Substitutions in a nanobody designed against Tsukamurella thiol-disulfide isomerase

The target was a thiol-disulfide isomerase from Tsukamurella.

Target sequence: MAVITLLTREGCGMCARAHDELTALRAEVPFDYEQVDVDAPGNTELRGEYGDMLPVVLLDGSTHSYWEVDVRRLRADLAT

Starting nanobody, numbered sequentially along the chain: QVQLVESGGGLVQAGGSLRLSCAASGRTDSIPSDGWFRQAPGKEREFVAAINYILNRPYYADSVKGRFTISRDNAKNTVYLQMNSLKPEDTAVYYCAASILFGSVRTAEGYDYWGQGTQVTVSS

The predicted pose of the binder on its target:
């Protein structure tokens, strides 16, 4: 099963919107879903790599989109 | 120029284990996803496992989940695939792949760099 990871930060309105979109998509297409806070202890390298582009959607660990959820493209990629 | 060199393949009886290594040299990018693919004769190259080593998250094909473990030694720039409970169906040439910027780690066409392959043969 594919794994979707949402990289996020506290107080990020765009991140909250991305979470809502992914939650809605998950009702239609099965995937494992996790959220990772780039500011959590131990995530310094993660914050350095991704922290300026939040929200970031990773599909199985590879960047799928920055700033937003590309729902149409993600649905297509999950169907394969 | 990035060079990927696989090692650790060989012949093993069903139920056995092998550990594959993929040593990278000349890498100048920081793209954090490396993977393993395999190809049996007459079949398409298929995804086995990938790791995002900044997120420190592994990803597996369903056919190997629970039996195979991907890991990375960042200091040695080396990715490993520990293969346990091997089956004849796991017989293939195994390739490491590196540096997928965007797209699905399950799709071979997105990776920039590939090793030459190492043969794994699982006898019954």
């Amino acid at each position: 099963m594919a794994v979707i990871t949402l990289l996020t930060r506290e107080g990020c309105g765009m991140c909250a919107r991305a979470h809502d979109e992914l939650t809605a998509l998950r009702a239609e297409v099965p995937f494992d879903y996790e959220q990772v806070d780039v500011d959590a202890p131990g995530n310094t390298e993660l914050r350095g790599e991704y922290g300026d582009m939040l929200p970031v959607v990773l599909l199985d660990g590879s960047t799928h989109s920055y700033w937003e959820v590309d729902v149409r493209r993600l649905r297509a990629d999950l169907a394969t | 120029q990035v060079q990927l060199v696989e090692s650790g393949g060989g012949l093993v009886q069903a139920g056995g284990s092998l550990r594959l290594s993929c040593a990278a040299s000349g890498r100048t990018d920081s793209i954090p996803s490396d993977g393993w693919f395999r190809q049996a004769p007459g079949k398409e190259r298929e995804f086995v496992a990938a790791i995002n080593y900044i997120l420190n998250r592994p990803y597996y094909a369903d056919s190997v989940k629970g039996r195979f473990t991907i890991s990375r030694d960042n200091a040695k720039n080396t990715v490993y695939l520990q293969m346990n409970s091997l089956k004849p169906e796991d017989t293939a040439v195994y390739y490491c792949a590196a540096s997928i910027l965007f797209g699905s780690v399950r799709t071979a066409e997105g990776y920039d760099y590939w090793g030459q392959g190492t043969q794994v043969t699982v006898s019954s």

All structures and binding effects described here were predicted computationally and are not experimental findings.

(1) The binder's p.Val105Leu variant was predicted to be less able to bind the target. In the parent, the best design so far, Val105 of CDR3 rested against target Asp60 and Ser62. The longer leucine may have fitted this edge poorly, but the candidate could not be placed reliably on the target.

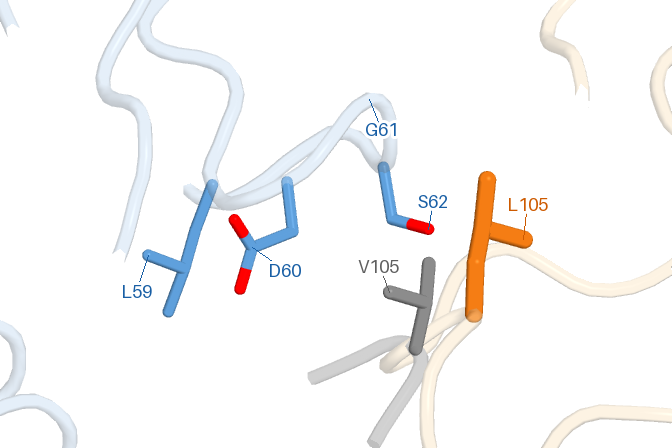
The p.Val105Leu site near target Asp60 and Ser62, with the old side chain gray, the new one orange and target residues blue. Dashes in these pictures mark polar contacts in a single prediction; some don't hold up in repeat predictions, and the text doesn't count them.

(2) Modelled binding, given p.Val105Ile, dropped. Isoleucine kept valine's branching near the backbone and added just one carbon, yet it too gave no dependable binding geometry. Both results suggested limited room beside target Asp60 and Ser62, and the binder kept Val105.

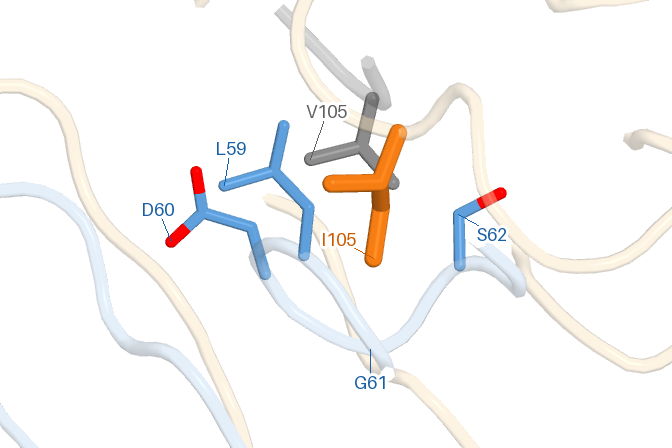
The p.Val105Ile variant laid onto the earlier pose, beside target residues Leu59 to Ser62.

(3) The next candidate carried p.Pro32Trp/p.Ser99Ala/p.Gly110Ser, which was expected to worsen binding. Binder Pro32 in CDR1 had only grazed target Tyr50, while Ser99 and Gly110 in CDR3 had made no lasting contact. The new complex was uncertain, so contacts did not explain the decline. The parent was retained.

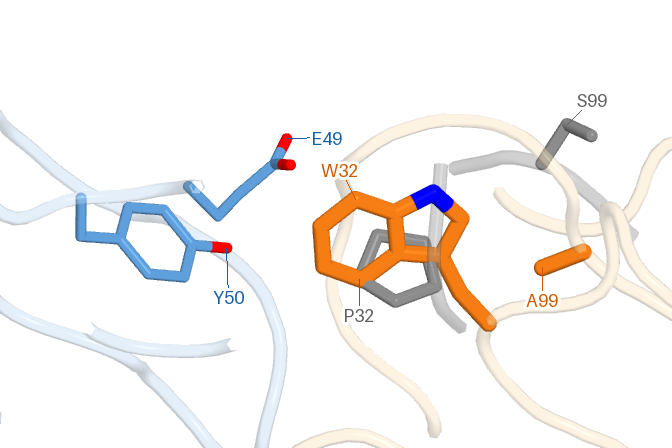
The p.Pro32Trp/p.Ser99Ala substitutions, with target Glu49 and Tyr50.

(4) The p.Leu55Ile variant was computed to bind less well and was not kept. Leu55 in CDR2 had lain against the hydrophobic target residues Val36 and Leu46. Isoleucine yielded no trustworthy placement despite its equal size and similar hydrophobicity, suggesting that this patch was sensitive to side-chain shape.

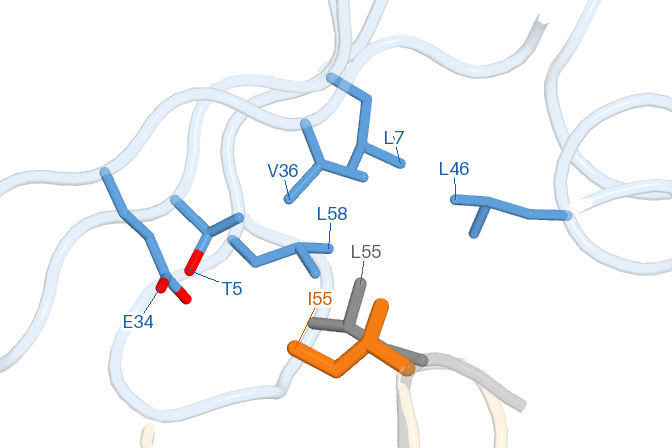
The p.Leu55Ile site among target Leu7, Val36, Leu46 and Leu58.

(5) Predicted binding, given p.Asn52His/p.Phe102Asp/p.Gly110Ser, rose, and this candidate became the parent. In CDR2, His52 preserved asparagine's packing and hydrogen bond to the backbone of target Gly61, but lost its hydrogen bond to target Tyr50. In CDR3, Phe102 had leaned on target Thr63, whereas Asp102 hydrogen-bonded to that residue's side chain and backbone, plausibly a better match for a polar edge. Binder position 110 still made no steady contact.

The binder also shifted. Its Leu55 reached target Leu58, its framework Lys65 formed a salt bridge with target Asp32, and its Val105 gained a backbone-to-backbone hydrogen bond with target Asp60. Hydrogen bonds from binder Ser33 to target Gly61 and from binder Gly103 to target Ser62 disappeared, as did packing of binder Tyr59 against target Gly61. No single substitution could be credited.

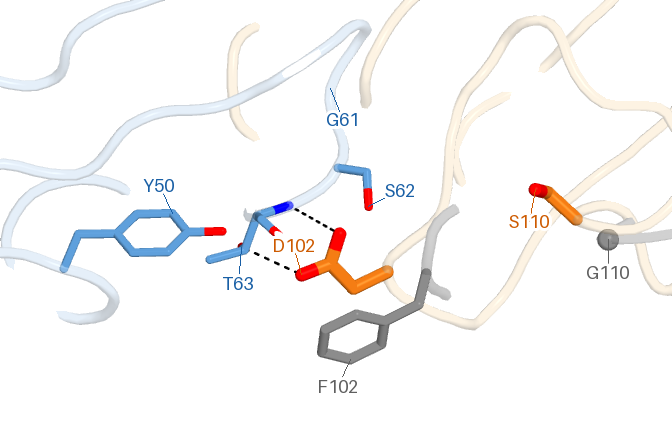
The p.Phe102Asp/p.Gly110Ser substitutions near target Tyr50, Ser62 and Thr63, with the old binder laid onto the new pose.

(6) Next came p.Tyr53Asp/p.Leu55Met/p.Val105Ile, which was predicted to worsen binding greatly. In the parent, Tyr53 of CDR2 had brushed target Glu45, binder Leu55 had packed against target Leu46 and Leu58, and binder Val105 had bonded to the backbone of target Asp60. No reliable complex emerged. Aspartate may have repelled target Glu45, although changes at the other two positions had already been unfavorable alone. The parent stood.

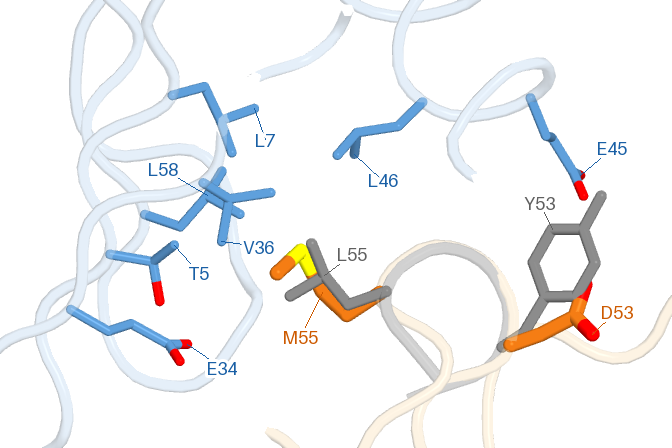
The p.Tyr53Asp/p.Leu55Met substitutions, with target Glu45, Leu46 and Leu58.

(7) The p.Asp34Val/p.Ile54Leu/p.Ser104Asn variant was modelled as better able to bind, and all three substitutions were carried forward. Ile54 in CDR2 had contacted Glu45, Leu46 and Glu49 on a target helix, and Leu54 extended this packing to target Tyr50. In CDR3, Asn104 kept serine's glancing contact with target Asp60 and Ser62 and also skimmed target Leu59. Position 34 in CDR1 had no persistent target contact before or after. Fuller coverage of the helix was a possible explanation, but it was not tested separately.

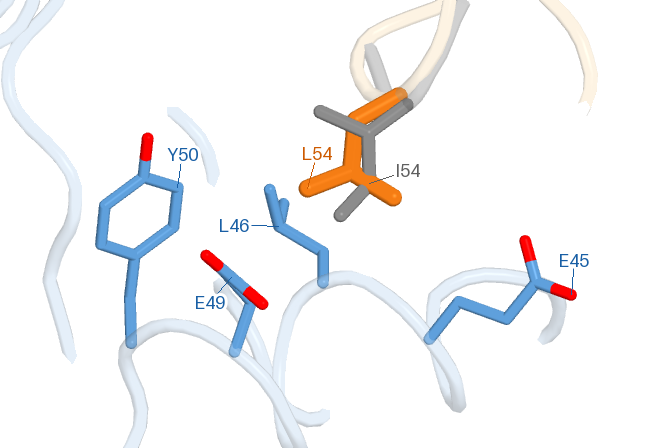
The p.Ile54Leu site beside target Glu45, Leu46, Glu49 and Tyr50.

(8) Computed binding, given p.Asp102Leu/p.Gly103Thr/p.Asn104Gln in CDR3, dropped sharply. Binder Leu102 lost aspartate's hydrogen bonds to target Thr63 and only grazed target Tyr50 and Ser62. Binder Thr103 remained as marginal as glycine, while Gln104 packed more closely than asparagine against target Leu59 and Ser62. Lost polarity at 102 or lost glycine flexibility at 103 may have outweighed that packing. The candidate was discarded.

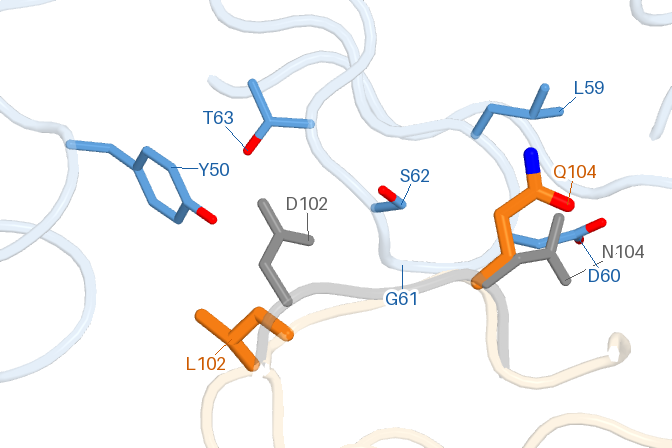
The p.Asp102Leu/p.Asn104Gln substitutions, with target Tyr50, Leu59, Ser62 and Thr63.

(9) The following candidate carried p.Leu55Thr/p.Asp102Asn/p.Gly103Trp, which was expected to weaken binding severely. Its position on the target was unresolved, and the parent was kept. The small, polar threonine may have covered target Leu46 and Leu58 less well than leucine, and tryptophan may have crowded target Asp60 to Ser62, which glycine had merely skirted. Asparagine removed the charge from the binder residue that had bonded to target Thr63.

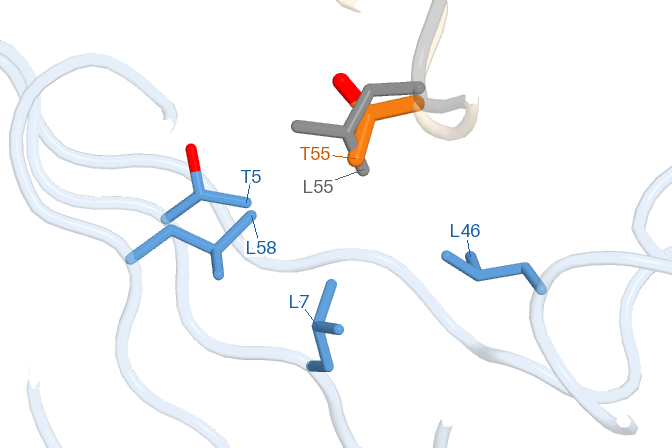
The p.Leu55Thr site among target Thr5, Leu7, Leu46 and Leu58.

(10) The p.Asn104Glu variant was predicted to be far less able to bind and was set aside. Binder Asn104 had only lightly contacted target Leu59, Asp60 and Ser62, yet glutamate left no convincing bound arrangement. Repulsion from target Asp60 was a reasonable inference, since neutral serine and asparagine had both been accommodated here.

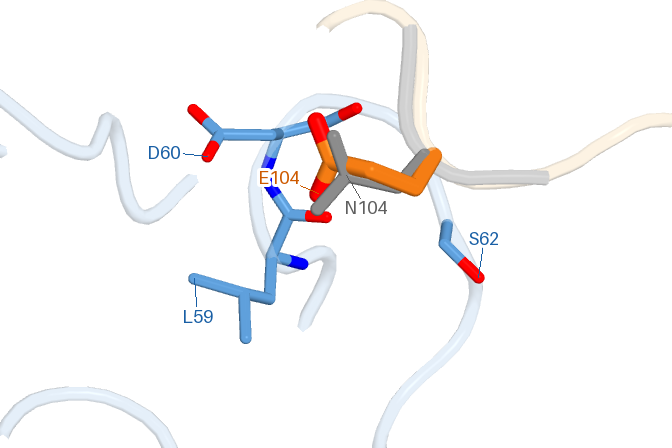
The p.Asn104Glu variant laid onto the earlier pose, near target Leu59, Asp60 and Ser62.

(11) Modelled binding, given p.Asp102Asn, stayed about level, and the parent was unchanged. Binder Asn102 lost the hydrogen bonds to target Thr63 and made only faint contact with target Tyr50, Gly61 and Ser62. Neither those bonds nor the negative charge therefore appeared essential. This pointed to the changes at 55 or 103 as the likelier source of the decline in candidate 9.

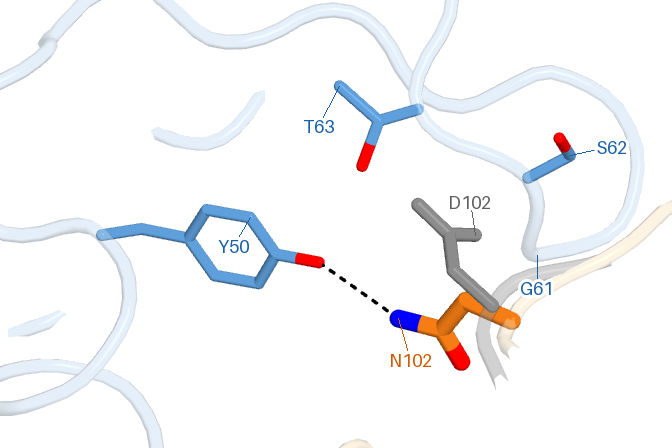
The p.Asp102Asn site beside target Tyr50, Gly61, Ser62 and Thr63.

(12) CDR2 then received p.Leu55Ile/p.Arg57Tyr/p.Tyr59Asn, which was computed to worsen binding greatly. Binder Arg57 had packed against target Val3 and Glu34 and formed a salt bridge with the latter. Binder Tyr59 had lain against target Val3 and Asp60 and hydrogen-bonded to the backbone of target Gly61. The candidate could not be positioned with confidence and was dropped. Losing the charge at 57 and the ring at 59 may have compounded the earlier cost of isoleucine at 55.

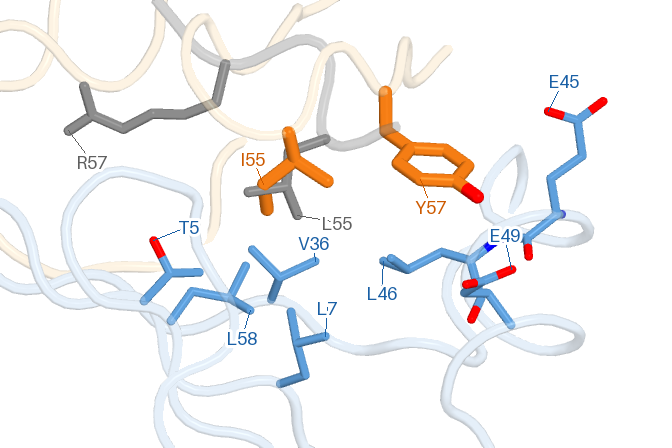
The p.Leu55Ile/p.Arg57Tyr substitutions, with target Val36, Glu45, Leu46 and Leu58.

(13) The p.Arg57His/p.Gly103Tyr/p.Arg106Lys variant was expected to be much less able to bind and was not retained. Binder His57 still touched target Glu34 but lost the salt bridge and the contact with target Val3. In CDR3, Lys106 reproduced arginine's packing and salt bridge with target Asp60 and its hydrogen bond to the backbone of target Met1. Binder Tyr103 stayed peripheral, and binder Asp102 gained a hydrogen bond to target Tyr50. The visible losses thus lay with the shorter, mostly neutral histidine, although its effect was not isolated.

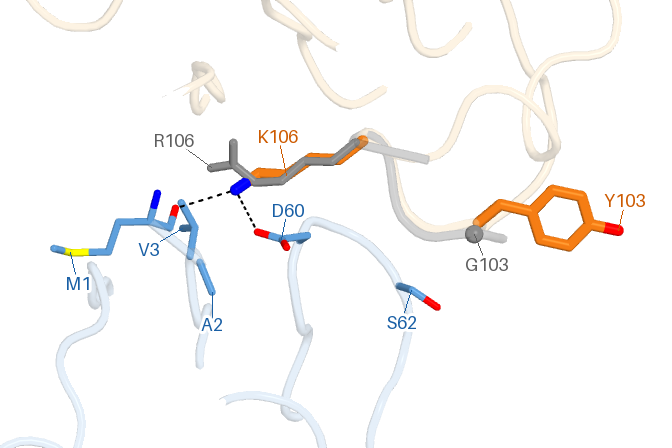
The p.Gly103Tyr/p.Arg106Lys substitutions, with target Met1, Val3, Asp60 and Ser62.

(14) Predicted binding, given p.Arg57Leu/p.Tyr59Val/p.Arg106Tyr, fell steeply. The substitutions removed the positive charges that had paired with target Glu34 and Asp60, along with the tyrosine that had bonded to target Gly61. No dependable complex was obtained, consistent with a need to complement this acidic surface. The parent remained in place.

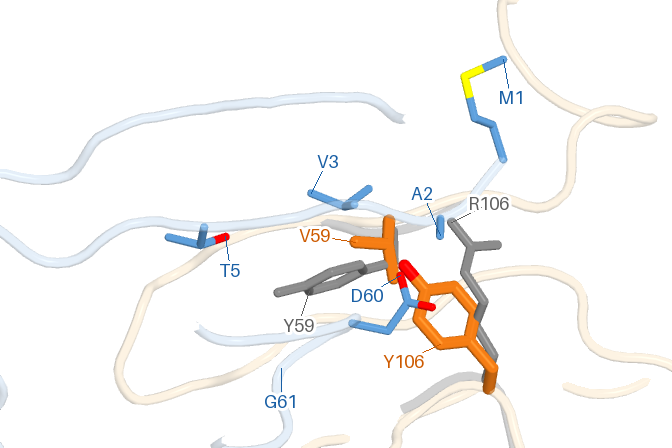
The p.Tyr59Val/p.Arg106Tyr substitutions laid onto the earlier pose, near target Met1, Val3, Asp60 and Gly61.

(15) Another candidate carried p.Leu54Ile/p.Arg57Lys/p.Asn104Val, which was modelled to impair binding heavily. Its contacts could not be assigned reliably, and it was not kept. Isoleucine reversed the earlier change against the target helix, and valine put a nonpolar group where asparagine had skimmed target Asp60 and Ser62. Lysine preserved the charge at 57 but may have lacked arginine's reach toward target Glu34. These contributions could not be separated.

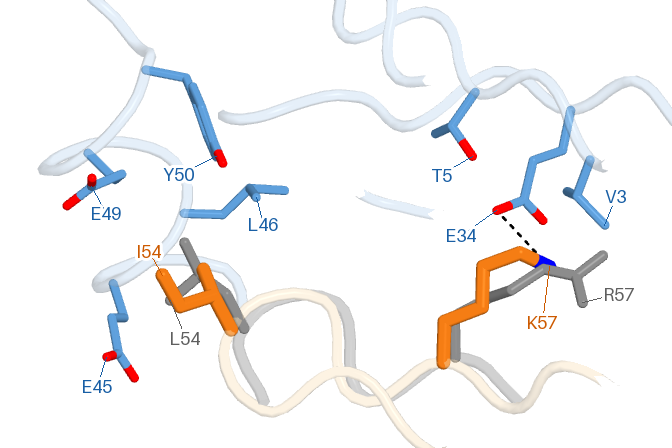
The p.Leu54Ile/p.Arg57Lys substitutions, with target Val3, Glu34, Leu46 and Tyr50.

(16) The p.Pro32Trp variant was predicted to be far better able to bind and became the parent. Pro32 in CDR1 had made no stable contact, whereas Trp32 packed against target Glu49, its broad ring apparently spanning a gap to the helix. Binder Asp102 also gained a hydrogen bond to target Ser62 and packing against target Thr63. The same substitution had been part of the unfavorable candidate 3, so its companions or the earlier parent presumably accounted for that difference.

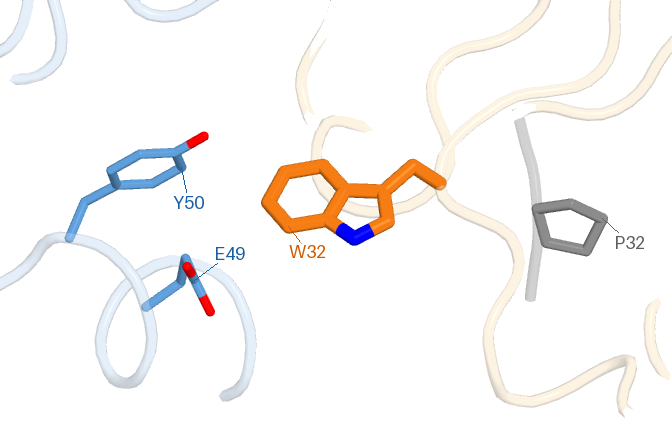
The p.Pro32Trp site beside target Glu49 and Tyr50.

(17) Computed binding, given p.Asp102Met/p.Asn104Thr/p.Glu109Ser in CDR3, dropped greatly. Binder Asp102 had hydrogen-bonded to target Ser62 and Thr63. Methionine lost Thr63, rested against target Tyr50 and bonded to Ser62 through its own backbone. Binder Thr104 replaced asparagine's light contacts with packing against target Ser62, while binder position 109 remained without steady contact. As in candidate 8, a hydrophobic residue at 102 accompanied a large decline but was not tested alone. The parent was retained.

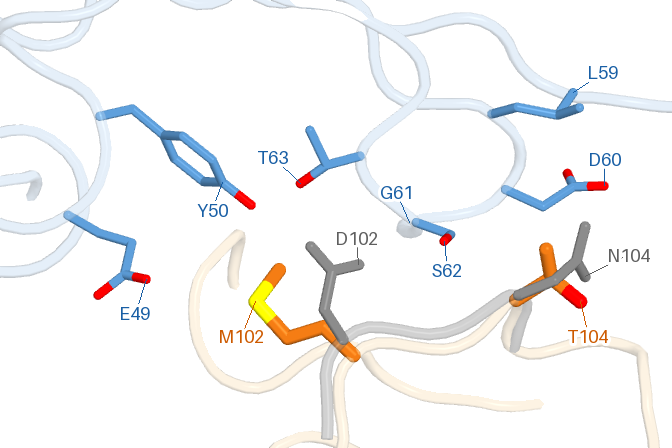
The p.Asp102Met/p.Asn104Thr substitutions, with target Tyr50, Asp60, Ser62 and Thr63.

The best design overall was candidate 16, which carried p.Pro32Trp/p.Asp34Val/p.Asn52His/p.Ile54Leu/p.Phe102Asp/p.Ser104Asn/p.Gly110Ser. It was predicted to bind far better than the starting nanobody, with a confidently modelled interface.

Final sequence: QVQLVESGGGLVQAGGSLRLSCAASGRTDSIWSVGWFRQAPGKEREFVAAIHYLLNRPYYADSVKGRFTISRDNAKNTVYLQMNSLKPEDTAVYYCAASILDGNVRTAESYDYWGQGTQVTVSS

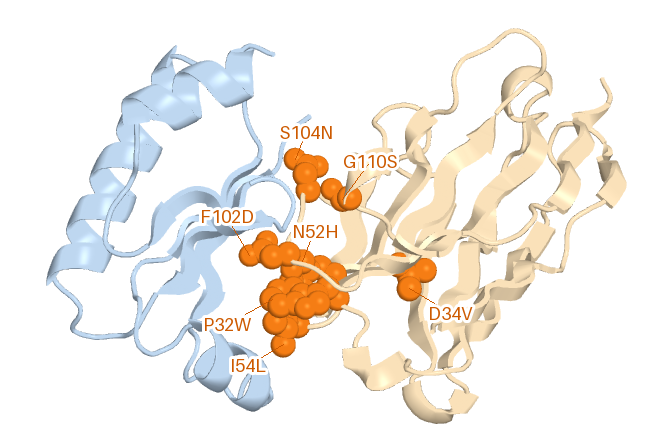
The final complex, with the target pale blue, the binder pale orange and side chains that differ from the start as orange spheres.

Against the target helix, the predictions favored large or hydrophobic binder side chains: Trp32 on target Glu49, Leu54 on target Glu45 and Glu49, and Leu55 on target Leu46 and Leu58. Only the tryptophan's benefit was shown in isolation. Opposite the target's acidic residues they favored positive charge, with binder Arg57, Lys65 and Arg106 pairing with target Glu34, Asp32 and Asp60, respectively. Binder His52, Tyr59 and Val105 hydrogen-bonded to the backbone of the target's Asp60–Gly61 loop, and binder Asp62 and Arg106 to that of target Met1. Beside target Ser62 and Thr63, a small polar residue appeared suitable at binder position 102, where aspartate and asparagine had fared about equally.

The predictions disfavored enlarging binder Val105 to leucine or isoleucine, replacing Leu55 with isoleucine, and placing glutamate at 104 near target Asp60. On the weaker evidence of combined substitutions, they also disfavored replacing binder Arg57, Tyr59 or Gly103, or putting a hydrophobic side chain at 102.